# Substitutions in a nanobody designed against dynein light chain

The target was dynein light chain from Fonticula alba.

Target sequence: MSYTSQQPPTVHVKNADMSDEFRAAACEVAIEAITSFKLEREIAAHIKKTFDQRYGKTWHCIVGKSFGSYVSHDSRHFIFMQIDRQNILLFKSG

Starting nanobody (numbered sequentially, not by an antibody scheme): DVQLQASGGGSVQAGGSLRLSCVASQNISRIYFVGWYRQVPGSQRERVALIIGDIATYAGSVEGRFTISRDNAKNSIYLQMNNLKPEDSAVYYCRAFRDSAYWGQGTQVTVSS

Computed backbone of the complex, before any changes:
């Protein structure tokens, strides 16, 4: 009996102004959030709260399949990533 | 469940090399990321190396000395450790994240000066 191969999960950093270690941390937290929560709002809240706790306030996070954005951010504190079909914007400002 | 079996630890003098292996009990094609972590007694586990997508990332203390790799055909994750230092002595754990975290049992690395 043969199984149809499942497509492997995908993680792409689309745009970043972050160190390599910071980018790895962001992707790790985002993956954990996407696999732990179903609602995009809950995913965003988990990522934002985790980053505020670990790295200081104030982070902002947006999660969705399609959206435009235009934001100001602190230097070296911005990442836009795609995990499977979800786009995730995470940045620090204020 | 994914079960991970770590091996390859041992004792080595400073400047030496070791290669750690971690074999998964099942197909790991749906793994988001894999990594190696280490822990000394009384401390929290710390990240040593991760592969997320096609990108490998390392802790600053091991960059340039350690190399993580992955062989999906063998369901295996490796950590090549060169130029080992006494500070690298720890129990090393492999990790795979699919739908939750799966951890290997650990393998001891001891580096003598």
């Amino acid at each position: 009996m043969s199984y149809t191969s499942q497509q492997p999960p995908t993680v792409h950093v689309k745009n970043a102004d972050m160190s390599d270690e910071f980018r790895a941390a962001a992707c790790e937290v985002a993956i954990e959030a996407i696999t732990s929560f179903k609602l995009e709002r809950e995913i965003a809240a988990h990522i934002k709260k985790t980053f505020d706790q670990r790295y200081g306030k104030t982070w902002h996070c947006i999660v969705g399949k399609s959206f435009g954005s235009y934001v100001s951010h602190d230097s070296r504190h911005f990442i836009f990533m795609q995990i499977d079909r979800q786009n995730i914007l995470l940045f620090k400002s204020g | 469940d994914v079960q991970l079996q770590a091996s390859g630890g041992g004792s080595v003098q400073a400047g030496g090399s070791l290669r750690l292996s971690c074999v998964a009990s099942q197909n790991i094609s749906r793994i988001y990321f894999v990594g190696w972590y280490r822990q000394v007694p009384g401390s929290q586990r710390e990240r040593v190396a991760l592969i997320i997508g096609d990108i490998a990332t390392y802790a600053g203390s091991v960059e340039g000395r350690f190399t993580i790799s992955r062989d999906n055909a063998k369901n295996s994750i490796y950590l090549q450790m060169n130029n080992l230092k006494p500070e690298d002595s720890a129990v090393y754990y492999c990790r795979a994240f699919r739908d939750s975290a799966y951890w290997g049992q650990g393998t001891q690395v001891t580096v003598s000066s």

All structures and binding outcomes described here were computed predictions, not measurements.

## Trial 1: F33V

F33V, in CDR1, made predicted binding much weaker. Binder Phe33 had packed against Glu28 and Ile31 on a target helix, and the variant could not be placed reliably on the target. The short, branched valine probably could not cover the surface that the ring had reached.

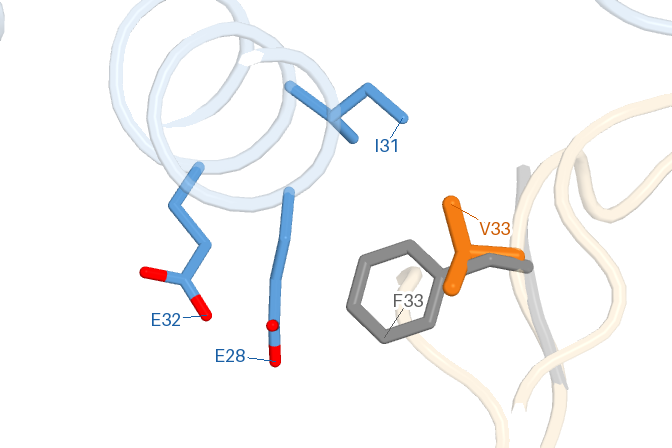
F33V overlaid on the earlier pose, with the old side chain in gray, the new one in orange and target Glu28, Ile31 and Glu32 in blue. In every panel, a dashed line is a polar contact in that particular model; only those that persist from model to model count as bonds in the text.

## Trial 2: Y32D+A59G

The predicted effect of Y32D+A59G was strongly negative. In CDR1, Tyr32 had lain against target Pro9, Ile31, Thr35, Ile83 and Asp84, hydrogen-bonding to the last, whereas Ala59 in CDR2 had only grazed target Glu21. No dependable complex emerged. Placing a small acid beside Asp84 in a largely nonpolar site was the likelier cause, although neither substitution was tested alone.

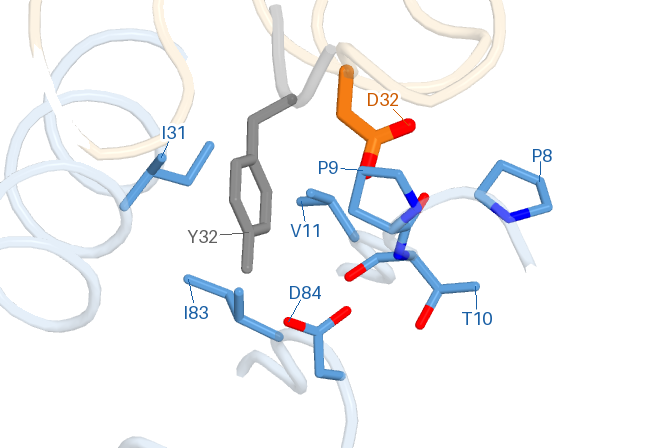
Y32D overlaid on the earlier pose, near target Pro9, Ile31, Ile83 and Asp84.

## Trial 3: Y32F+R95M

Y32F+R95M was expected to hurt binding severely. The pair removed both the hydroxyl that bonded to target Asp84 and the charge with which Arg95, in CDR3, formed salt bridges to target Glu28 and Glu32. Either loss could have accounted for the variant's uncertain placement.

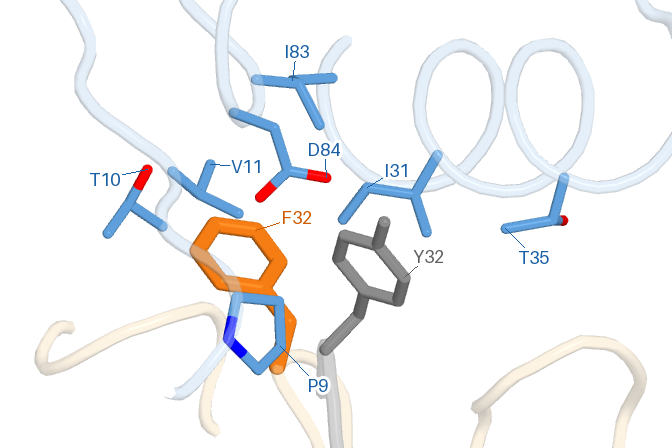
Y32F superimposed on the earlier pose, with target Pro9, Ile31, Thr35 and Asp84.

## Trial 4: I31D

Predicted binding was far weaker with I31D. The binder's Ile31, in CDR1, had only brushed target Pro9, so its contacts did not explain why no convincing complex was found. An effect on loop shape or repulsion from target Asp84 was possible.

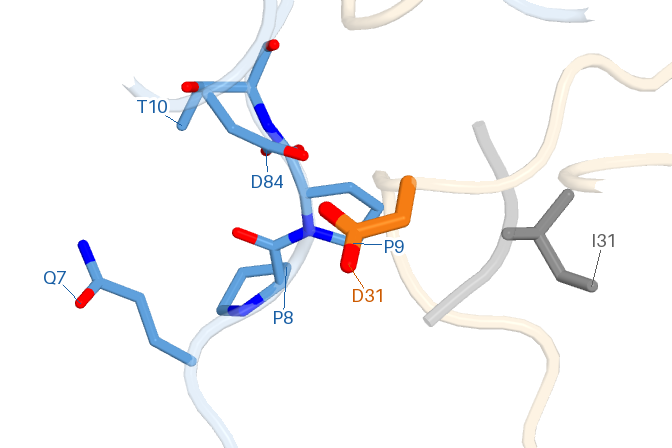
I31D overlaid on the earlier pose, near target Pro8, Pro9 and Asp84.

## Trial 5: R30S

R30S left predicted binding about the same and was not kept. Arg30, in CDR1, had rested on target Gln6 and Pro9 and hydrogen-bonded to the backbone of Gln7. Serine retained only a faint contact with Pro9, suggesting that these interactions with a target loop contributed little.

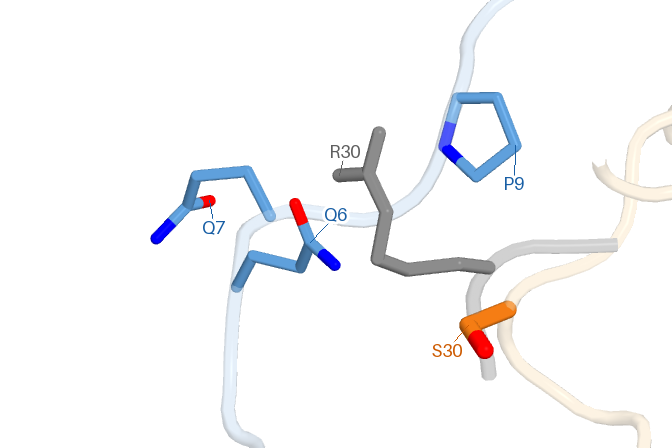
R30S beside target Gln6, Gln7 and Pro9.

## Trial 6: R95Y

R95Y had a large negative predicted effect. Tyrosine could not replace the salt bridges from binder Arg95 to target Glu28 and Glu32, and the binding mode became uncertain. This single substitution suggested that the acidic stretch of helix needed a positively charged partner.

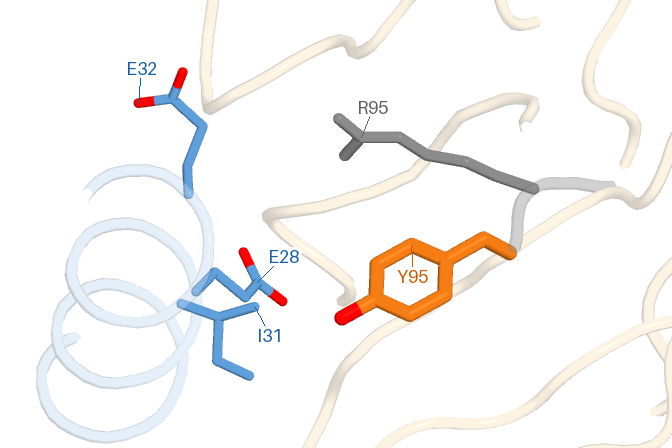
R95Y beside target Glu28, Ile31 and Glu32.

## Trial 7: Y32L

Y32L was expected to hurt binding greatly. Leucine was hydrophobic but lacked both the broad ring that had lain among target Pro9, Ile31 and Ile83 and the hydroxyl that had reached Asp84. The variant had no reliable placement, implying that nonpolar character alone was insufficient here.

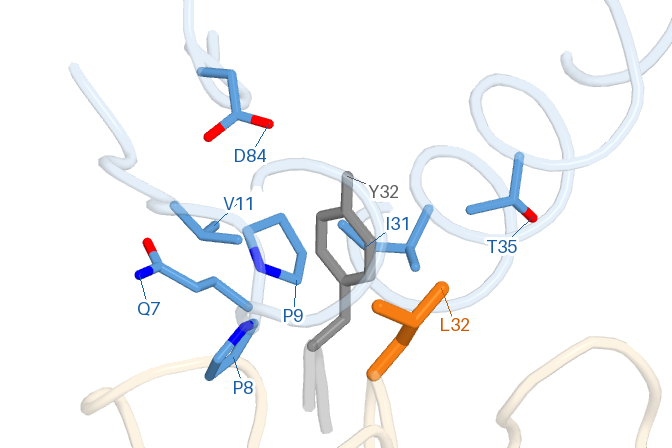
Y32L among target Pro9, Ile31, Thr35 and Asp84.

## Trial 8: R95F+D99E

With R95F+D99E, both in CDR3, predicted binding was much weaker. Binder Asp99 had scarcely met target Thr35, whereas Arg95 had paired with Glu28 and Glu32. The complex was poorly defined, and the loss of arginine's charge was the more plausible cause given trial 6.

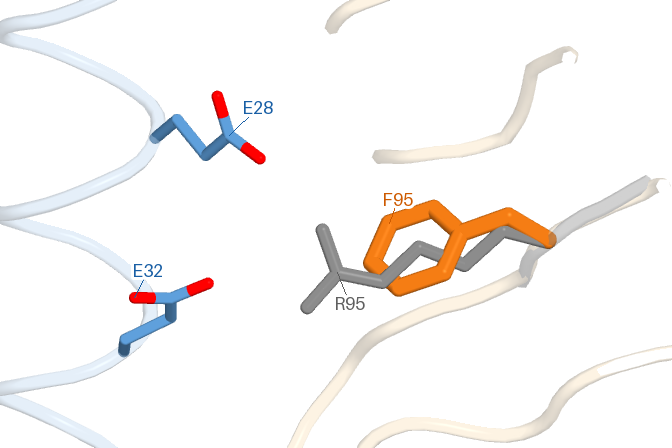
R95F superimposed on the earlier pose, with target Glu28 and Glu32.

## Trial 9: Y32K+F97H

The predicted effect of Y32K+F97H was strongly negative, leaving the starting nanobody as the best design so far. Lysine put a flexible, charged chain in place of the well-packed binder Tyr32. Histidine replaced Phe97, a CDR3 residue that had covered target Ile31, Glu32 and Thr35. No trustworthy complex resulted, and this trial alone could not separate the two effects.

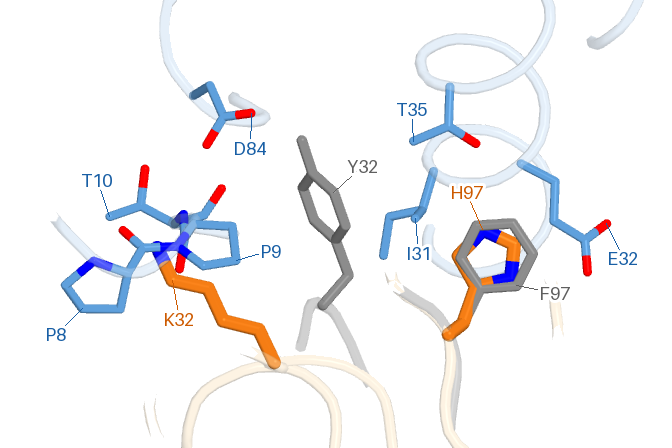
Y32K+F97H overlaid on the earlier pose, near target Pro9, Ile31, Glu32, Thr35 and Asp84.

## Trial 10: F97H

F97H alone gave stronger predicted binding and was carried forward. Binder His97 still packed against target Ile31 and Glu32 and added a hydrogen bond to Thr35, so a polar ring appeared to suit this partly polar surface. Elsewhere, binder Arg47 gained contact with target Ala25, while binder Arg30 lost its bond to the target's Gln7 backbone. The result pointed to Y32K as the damaging substitution in trial 9.

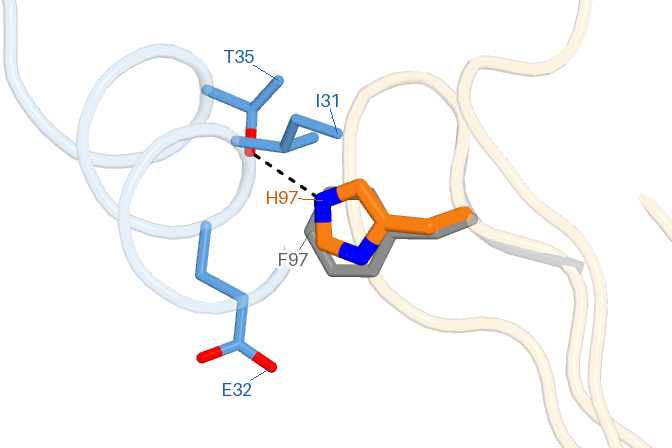
F97H beside target Ile31, Glu32 and Thr35.

## Trial 11: Y58F+H97Y

The predicted effect of Y58F+H97Y was roughly neutral, and the pair was not retained. Binder Tyr97 also hydrogen-bonded to target Thr35 and covered much the same surface, apparently serving as histidine had. In CDR2, Phe58 gave up a marginal contact with target Glu21, and binder Arg47 no longer rested on target Ala25.

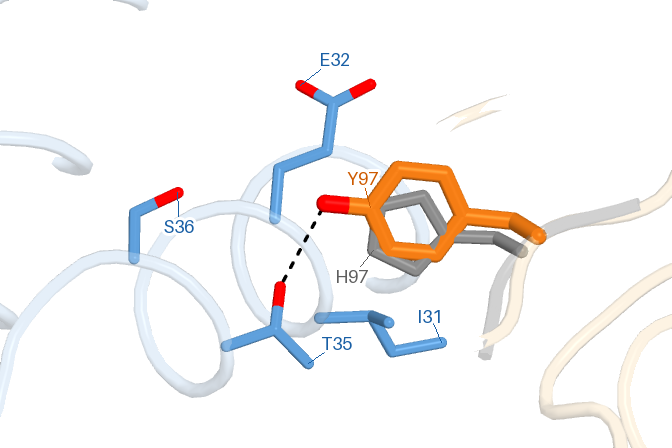
H97Y beside target Ile31, Glu32, Thr35 and Ser36.

## Trial 12: S29D+I55W

S29D+I55W was expected to help, and both substitutions entered the best design so far. Position 29, in CDR1, made no consistent target contact before or after. Ile55, in CDR2, had made none either, but the larger Trp55 reached Asp20, Arg23 and Ala24 on the target helix. This added packing probably explained the gain, although a contribution from S29D could not be excluded.

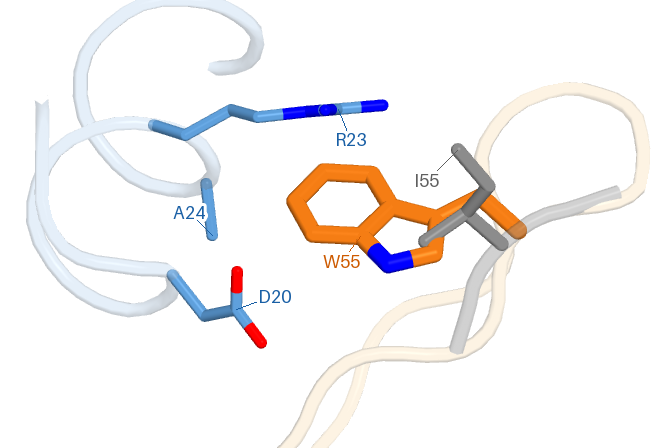
I55W beside target Asp20, Arg23 and Ala24.

## Trial 13: I31F

Predicted binding was essentially unchanged by I31F, which was not kept. Like isoleucine, binder Phe31 only skimmed target Pro9, while binder Trp55 lost its packing against target Asp20. Together with trial 4, this suggested that the position tolerated another hydrophobic residue much more readily than an acid.

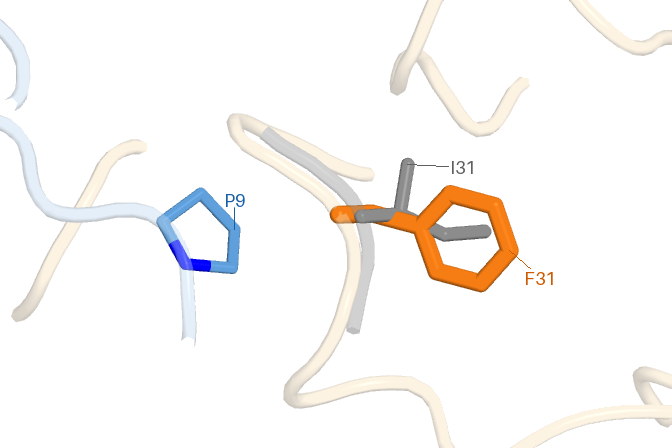
I31F beside target Pro9.

## Trial 14: R30L+I52V

R30L+I52V had a positive predicted effect, and both were carried forward. Binder Leu30, like the arginine it replaced, lay only loosely against target Gln6 to Pro9. In CDR2, Val52 kept isoleucine's contacts with target Val11 and Cys27. New packing appeared between binder Arg47 and target Glu28, and between binder Leu50 and target Ala24. The smaller valine may have let the surfaces settle closer, but neither substitution could be credited individually.

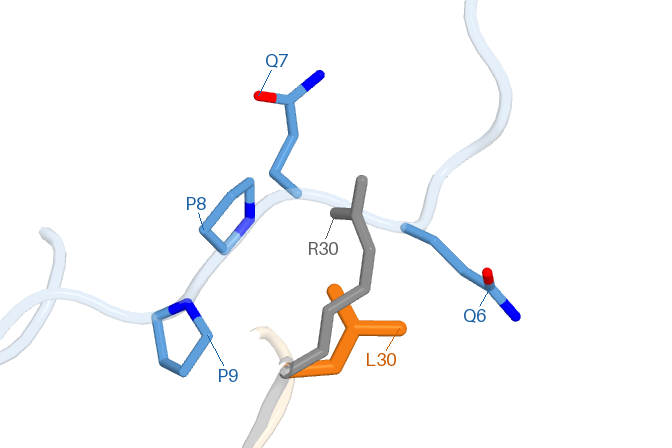
R30L beside target Gln6, Gln7, Pro8 and Pro9.

## Trial 15: Y32P+F33A

Y32P+F33A made predicted binding far weaker. It removed both CDR1 rings that had packed against target Ile31, along with the hydrogen bond to Asp84, and left no well-defined complex. This agreed with the earlier single substitutions at these positions, and proline may also have distorted the loop.

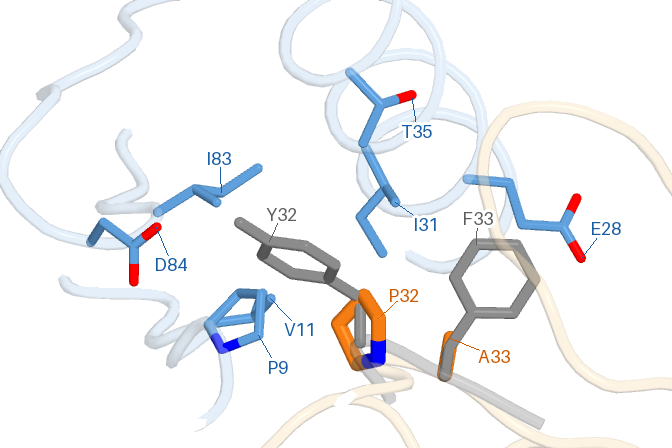
Y32P+F33A overlaid on the earlier pose, near target Pro9, Glu28, Ile31 and Asp84.

## Trial 16: V52Y

V52Y was expected to hurt binding severely and was discarded. Binder Tyr52 still met target Val11 and Cys27 and also reached Ile31, but the surrounding interface shifted. Binder Trp55 moved from target Asp20 and Ala24 to Val13 and Cys27, binder Arg47 lost its packing against target Glu28, and binder Glu63 approached the like-charged target Asp20. The ring was probably too bulky to fit without displacing its neighbors.

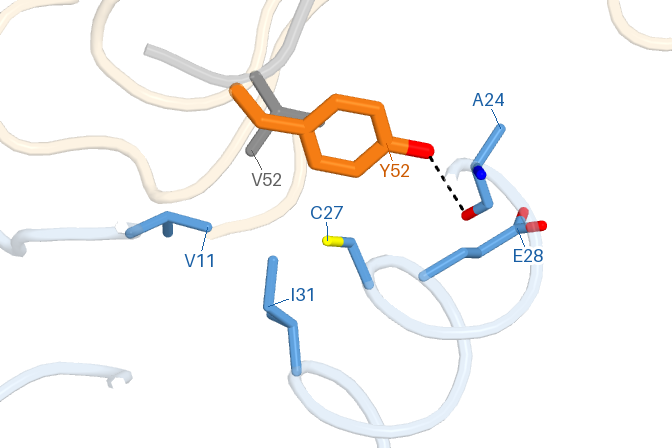
V52Y among target Val11, Ala24, Cys27, Glu28 and Ile31.

## Final design and target preferences

The best design overall came from trial 14 and carried S29D+R30L+I52V+I55W+F97H. Its predicted binding was much stronger than that of the starting nanobody, and its interface was modelled with confidence.

Final sequence: DVQLQASGGGSVQAGGSLRLSCVASQNIDLIYFVGWYRQVPGSQRERVALIVGDWATYAGSVEGRFTISRDNAKNSIYLQMNNLKPEDSAVYYCRAHRDSAYWGQGTQVTVSS

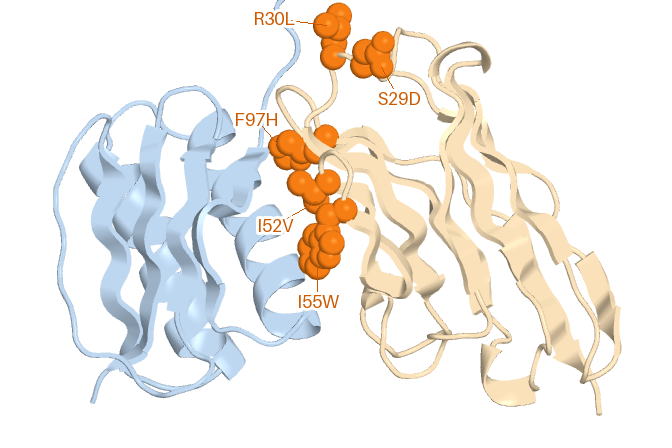
The final complex, with the target in pale blue, the binder in pale orange and the side chains that differ from the start as orange spheres.

The predictions favored a binder that combined aromatic packing around target Ile31 with positive charge facing the nearby glutamates. Binder Tyr32 and Phe33 supplied the rings, with Tyr32 also bonding to target Asp84. Binder Arg95 paired with target Glu28 and Glu32. Two framework residues, never varied, added to this network: Arg47 formed salt bridges with target Glu21 and Glu28, and Tyr37 hydrogen-bonded to Glu28.

Around this core, the predictions favored a ring at binder position 97 able to hydrogen-bond to target Thr35. They also favored a compact aliphatic residue at 52 against target Val11 and Cys27 and, on the evidence of a paired substitution, tryptophan at 55 against target Asp20, Arg23 and Ala24. Binder position 30 was permissive. The changes to avoid were removing the ring at 32 or 33, replacing Arg95 with an uncharged residue, and placing aspartate at 31 or a bulky ring at 52.